Editing a nanobody against ribosomal protein S18-alanine N-acetyltransferase

The starting design is a nanobody modelled with all three CDR loops against its target, ribosomal protein S18-alanine N-acetyltransferase from Actinomycetota. Every structure and outcome here is computed, and none is measured.

Starting design: QVQLQESGGGLVQAGGSLRLSCAASGSIDDKYKVTWYRQAPGKQREWVATMNANGYTRYASSVEGRFTLSRDNAKNTVYLQMNSLKPEDTAVYYCNLVDVDGDYWGQGTQVTVSS

Target: MTPPLEIRRLTYADLPQVIAVERRAFGTPWSLAMFVLELSKPSGICLAAVREGRIVGYLVCSRYDVVWHVMNVAVDDRLLRGGIATALIERLFSIADGPGERYTLEVRTSNEAAIKLYERFGFRAAGRRQGYYHDNREDAVIMWRVAEEGAPGSAPPPENRAGTAETGAGTAG

A model of the two together, with the target as the first chain:
Amino acid sequence: MTPPLEIRRLTYADLPQVIAVERRAFGTPWSLAMFVLELSKPSGICLAAVREGRIVGYLVCSRYDVVWHVMNVAVDDRLLRGGIATALIERLFSIADGPGERYTLEVRTSNEAAIKLYERFGFRAAGRRQGYYHDNREDAVIMWRVAEEGAPGSAPPPENRAGTAETGAGTAG
Amino acid sequence: QVQLQESGGGLVQAGGSLRLSCAASGSIDDKYKVTWYRQAPGKQREWVATMNANGYTRYASSVEGRFTLSRDNAKNTVYLQMNSLKPEDTAVYYCNLVDVDGDYWGQGTQVTVSS
Repeated sequence: MTPPLEIRRLTYADLPQVIAVERRAFGTPWSLAMFVLELSKPSGICLAAVREGRIVGYLVCSRYDVVWHVMNVAVDDRLLRGGIATALIERLFSIADGPGERYTLEVRTSNEAAIKLYERFGFRAAGRRQGYYHDNREDAVIMWRVAEEGAPGSAPPPENRAGTAETGAGTAG
Repeated sequence: QVQLQESGGGLVQAGGSLRLSCAASGSIDDKYKVTWYRQAPGKQREWVATMNANGYTRYASSVEGRFTLSRDNAKNTVYLQMNSLKPEDTAVYYCNLVDVDGDYWGQGTQVTVSS
């Protein structure tokens, strides 16, 4: 049985573990300073995926103007096939989605698994930045997602939510 | 953590106005996404309006131009101003606040628009 996965707010206290995962996951990892900067932004969404008390993935999303920029999504490379990236992205949308909300990201052209994941969530390729990744001069694919208008509510009330039924006092009132 | 209380519903004639309030038990700020939903008897709950974390608002096409969201963080309260009400606006209206740490709902307030 797979231990439960918790998605919660990424905090400054998480950063030592985040840096370790970042260095394993990327050829050009973010610095500590970059994570600190992103956590300091009041309008951003930074998520940690936690299993058995350990950081197993994270997502950093920033809002510029009226667009959500998915800046960094990483999963511990020892755990790549466990659905962790999916859980992070689903939580991001549960927080940020509304009709017409727009998202953008960059991804390596060679990262077919990530591109397919993002396509499942409605991202589509919309451009390319030549030589974007300095380690091997690989291009980035720029992808965009627009939340559908009229989409079903993303967070319906729980069936068992305790609500006081409004009852009028009957009788001669 | 955060508890929500809607108020301001009631009976109003078509063409009239109501202002719904959603008061939070704790401090709110611009990080919360605020959404109003409504549910008429026998129908699925439908989205009405959202103010996202940066204060941008979106409205369902059925209410755009008639309804306005606003927020007063000093009072920990969100408002839905409803103008030019129609009988089809009759429903229980629910306030929802969402951030990274939680997803909070009120109990709902009844709006009844008579023709």

Numbering is sequential along each chain, not by an antibody scheme. In CDR1, K33 hydrogen-bonds to the backbone of target S94, I95 and D97, while K31 lies near the like-charged target R9. In CDR2, N52 hydrogen-bonds to target E101 and N54 rests on target R63. In CDR3, V100 packs against target R9, L47 and I95, and D101 forms a salt bridge with that arginine. The framework meets the target's proline-rich tail. Each trial edits the incumbent, the best design so far; edits always name binder residues.

1. Which binds more tightly, the Y56S variant or the incumbent? The incumbent is predicted to. Y56, in CDR2, only grazes target R63 and V66, yet with serine there the binder finds no reliable pose. Such light contacts do not explain the loss. The starting design stays.

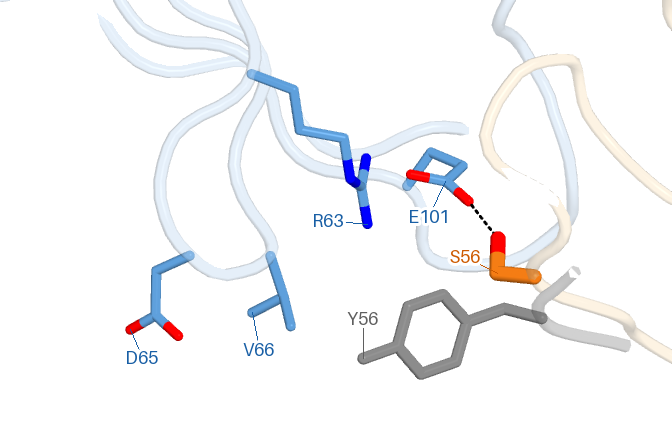
Y56S near target R63, V66 and E101, with the old side chain gray, the new one orange and target residues blue. In every panel, a dashed line is a polar contact in that particular model; the discussion ignores those that don't recur across predictions.

2. True or false: N54G+Y56S+D101N changes binding very little? False; predicted binding improves, and all three edits carry forward. The pose shifts. G54 only brushes target R63 and W68, S56 hydrogen-bonds to target E101, and N101 gives up the salt bridge to target R9, which binder D30 takes over. Since Y56S lost on its own, its effect seems to depend on its company, but no single edit can be credited.

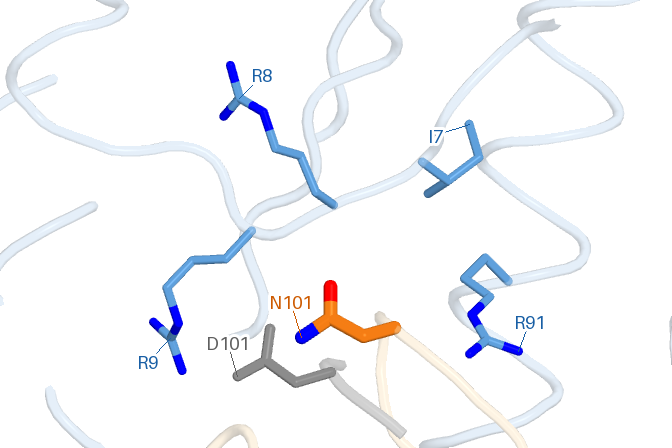
D101N beside target I7, R8, R9 and R91.

3. After G54Y, does the binder bind more or less avidly? Less avidly, the prediction says, so the incumbent stays. Glycine makes scant contact with target R63 and W68, and tyrosine leaves no dependable pose. The ring may lack room, or CDR2 may need a backbone bend that glycine makes easily.

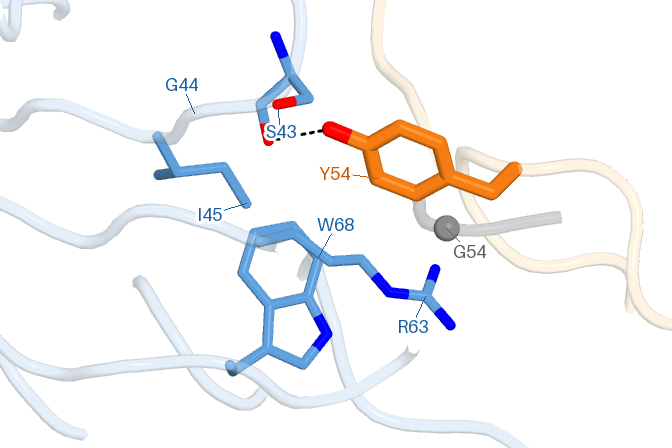
G54Y with target S43, I45, R63 and W68.

4. Does K31L+S56N make the association less stable? No, it is predicted to become more stable, and both edits are kept. L31 loses the lysine's hydrogen bond to the target P42 backbone but packs along target S43, G44 and I45, a patch that plausibly suits an uncharged, greasy side chain. N56 preserves the bond to target E101. Binder D29 now rests on target R9 as D30's salt bridge goes, and binder A53 meets target W68.

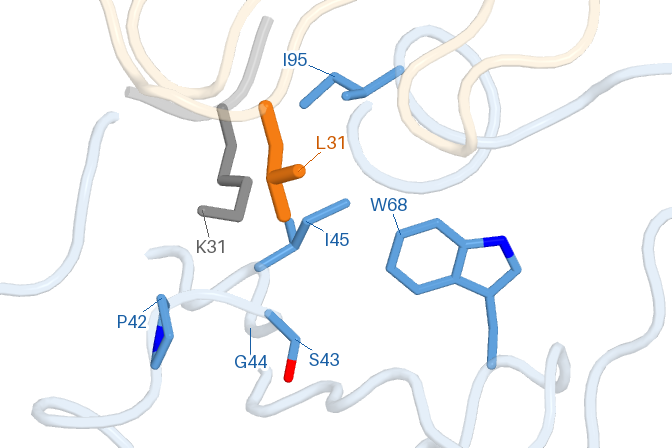
K31L against target P42, S43, G44 and I45.

5. Does V98Q favour binding or disfavour it? It is computed to disfavour it and is dropped. Valine in CDR3 packs on target S94 in a helix, whereas glutamine only skims S94 and I95. The pose moves, and binder D29 leaves target R9. A compact, nonpolar side chain seems to fit here better than a long, polar one.

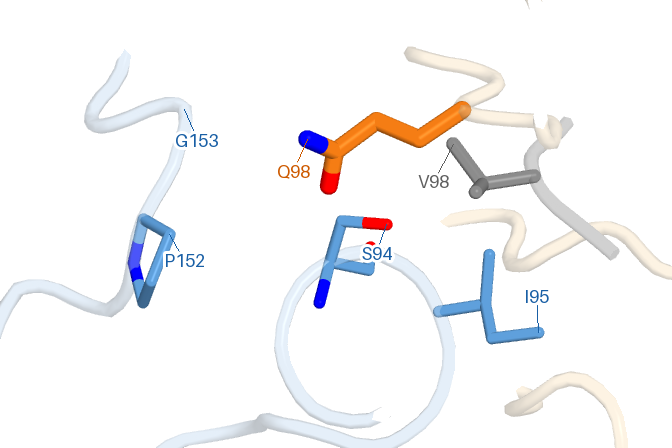
V98Q beside target S94 and I95.

6. Would the Y32W+G54F variant bind less well than the incumbent? Yes, far less well by prediction, and neither edit is kept. Y32 lightly touches target I95, and G54 lightly touches target R63, W68 and E101; with both enlarged, no convincing pose emerges. This echoes trial 3, though the tryptophan may share the blame.

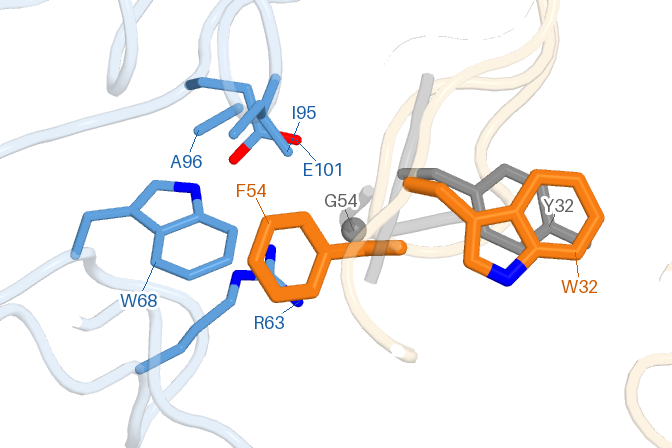
Y32W+G54F, laid onto the incumbent's pose, near target R63, W68, I95 and E101.

7. Between the G54Y+G102I variant and the incumbent, which holds the target more tightly? The incumbent, by a wide predicted margin, so it stays. G102 in CDR3 only grazes target R91, and replacing both glycines leaves the placement uncertain. Every variant with a ring at 54 has now lost, so G102I cannot be judged separately.

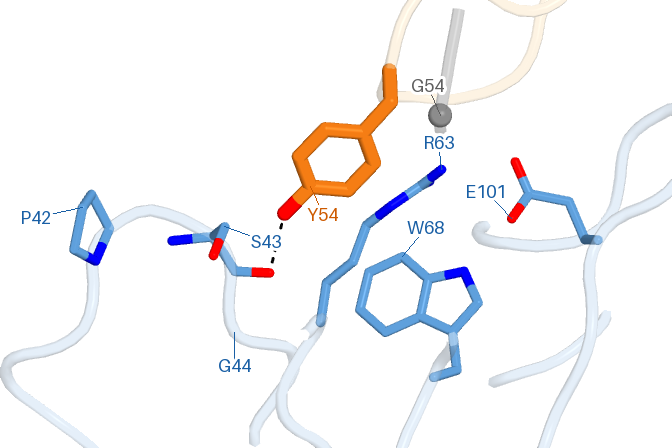
G54Y near target S43, R63, W68 and E101.

8. True or false: L31K+R58K+N101D leaves binding much as it is? False; modelled binding deteriorates, and the edits are discarded. K31 regains the bond to the target P42 backbone but loses contact with target G44. K58 still rests on target P99 but lacks the arginine's bond to the target G150 backbone. D101 bonds to the target R9 backbone just as N101 does. Binder D30's salt bridge to R9 returns, so an added charge pair does not guarantee a gain.

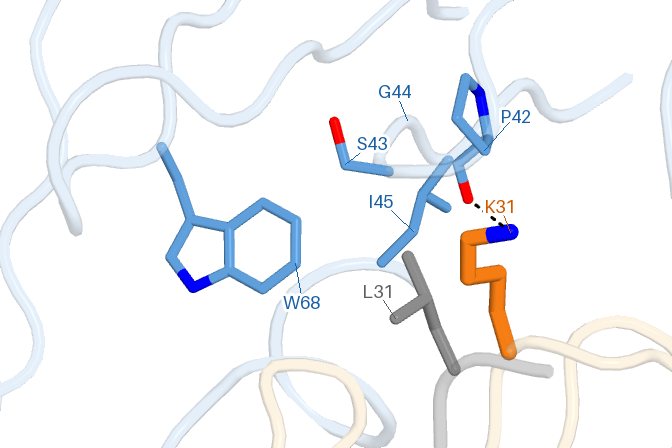
L31K against target P42, S43, G44 and I45.

9. With L31S+N56H, is the target bound more or less avidly? Much less avidly, as predicted, and the incumbent stands. The variant has no trustworthy pose. Serine is probably too small to replace leucine across target S43, G44 and I45, and histidine may not reproduce the asparagine's bond to target E101. Either edit could be responsible.

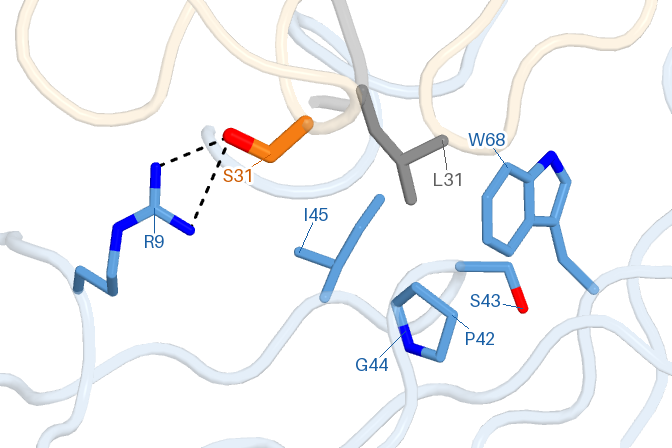
L31S with target S43, G44, I45 and W68.

10. Does I28V+R58K destabilise the association? Yes, the computed association is less stable, and both edits are dropped. Position 28 makes no lasting target contact with either residue. K58 bonds to the backbone of target P99 and G100 instead of G150. The pose shifts, taking binder L31 off target S43 and G44, which may cost more than the new bonds return.

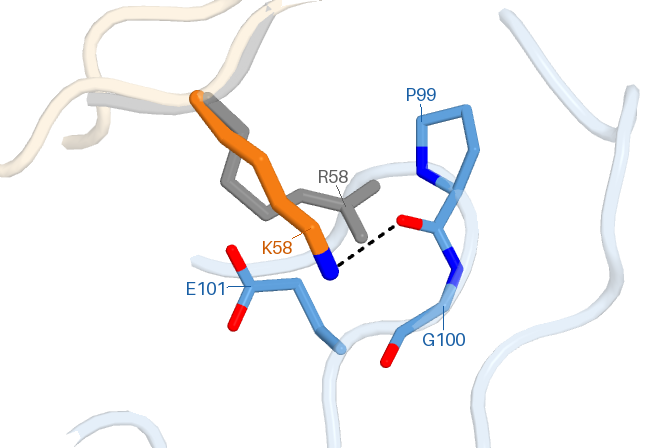
R58K near target P99, G100 and E101, with the old binder laid onto the new pose.

11. Is binding favoured or disfavoured by V100A? Strongly favoured in the prediction, and the variant becomes the incumbent. Alanine gives up the valine's packing on target L47 and I95, while keeping contact with target R9 and the backbone hydrogen bond to target R91. Binder L31 also reaches target W68. A large gain from a smaller side chain suggests that valine crowds this spot.

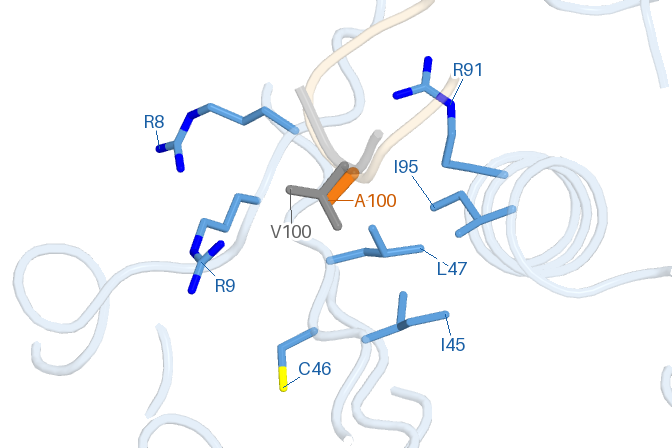
V100A among target R9, L47, R91 and I95.

12. Would the A100E variant bind less well than the incumbent? Yes, it is expected to bind far less well, so alanine stays. Glutamate reaches past target R9 to I45, L47 and I95 and bonds to the target C46 backbone, while binder K33 loses its bond to target D97. Despite the added contacts, pushing a bulky, charged group among hydrophobic residues is probably costly.

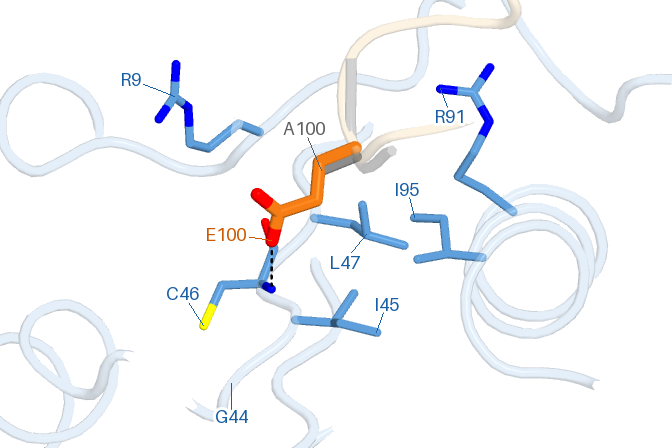
A100E among target R9, I45, C46, L47 and I95.

13. Set the N52A+R58G variant beside the incumbent: which binds more tightly? The variant, by prediction, and both edits carry forward. A52 gives up hydrogen bonds to target A96, D97 and E101, and G58 loses the bond to target G150 and only brushes target P99. However, binder N56 now bonds to the target P99 backbone and packs on E101, and binder K33 packs on target D97. Trimming may let these neighbours settle closer, though the two edits' shares are unknown.

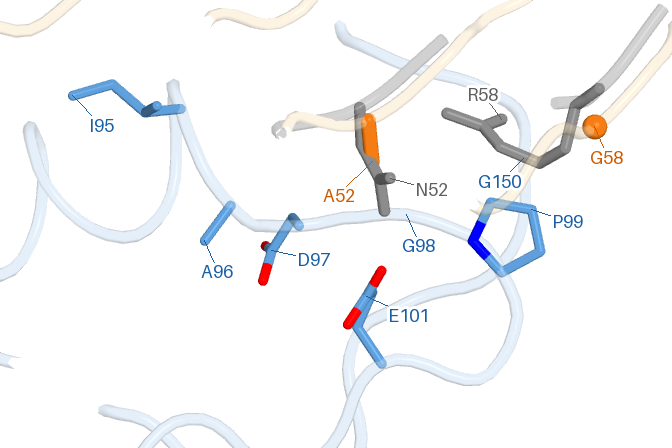
N52A+R58G along target A96, D97, P99, E101 and G150.

14. True or false: L31F makes little difference to binding? False; predicted binding worsens, and leucine stays. Phenylalanine keeps the contacts with target S43, G44 and I45 and adds P42 and W68. The contacts alone do not explain the loss; the rigid ring may fit less comfortably than leucine.

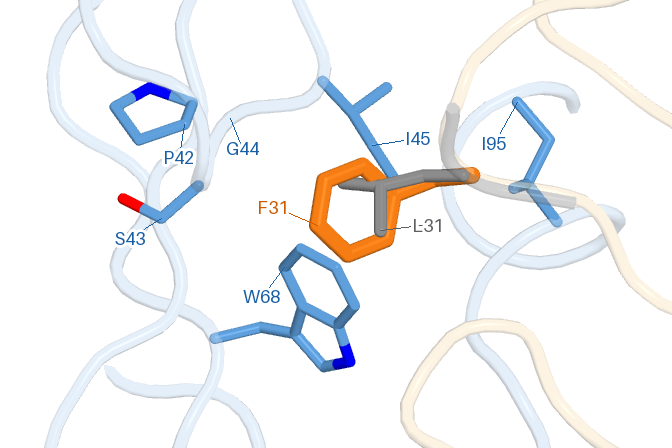
L31F against target P42, S43, G44, I45 and W68.

15. After A52S+N56R+A100V, is binding more or less avid? Less avid in the model, so the edits are dropped. S52 gains a hydrogen bond to target E101, but R56 loses the asparagine's bonds and brings positive charge near target R63. V100 again meets target L47 and I95, now without the backbone bond to target R91. The pose shifts, and binder K33 loses packing. Charge repulsion and renewed crowding are both plausible causes.

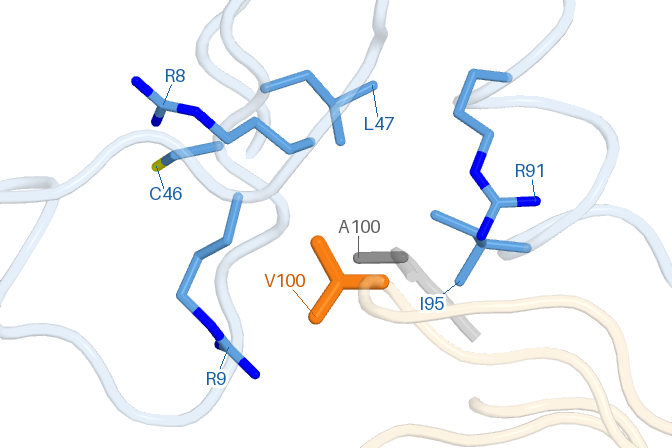
A100V among target R9, L47, R91 and I95.

The best design overall comes from trial 13 and differs from the start by K31L+N52A+N54G+Y56N+R58G+V100A+D101N. It is predicted to bind far better than the start, with a confidently modelled interface.

Final design: QVQLQESGGGLVQAGGSLRLSCAASGSIDDLYKVTWYRQAPGKQREWVATMAAGGNTGYASSVEGRFTLSRDNAKNTVYLQMNSLKPEDTAVYYCNLVDANGDYWGQGTQVTVSS

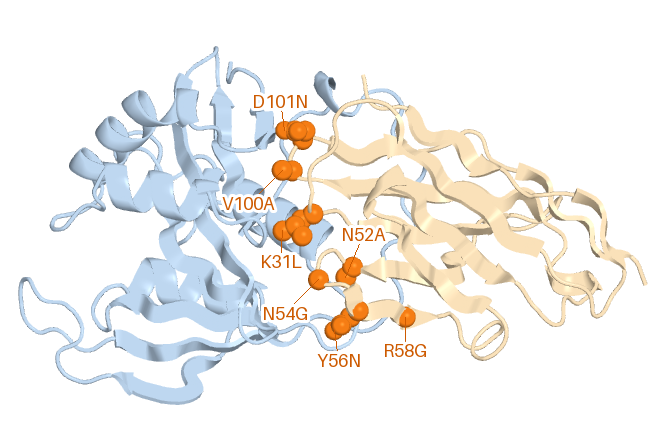
The whole final complex, with the target pale blue, the binder pale orange and side chains that differ from the start as orange spheres.

For this target, the predictions favour close fit over numerous contacts. Around target R9 and R91, the clearest preference is for alanine at binder position 100, with N101 bonding to the R9 backbone and D29 supplying a salt bridge. They also favour leucine at 31 over target S43 to I45, valine at 98 on target S94, and asparagine at 56 bonding to target P99 and E101. Small residues suit 52, 54 and 58, though these arrived only in combinations. Binder K33 and A53 hold the target segment from S94 to D97, and framework R45, W47 and W105 cover the tail, but no trial edits them.

The predictions argue against rings at 54, phenylalanine at 31, glutamine at 98, and bulk or negative charge at 100. Less certainly, because other edits came along, they discourage lysine or serine at 31, lysine at 58, and histidine or arginine at 56.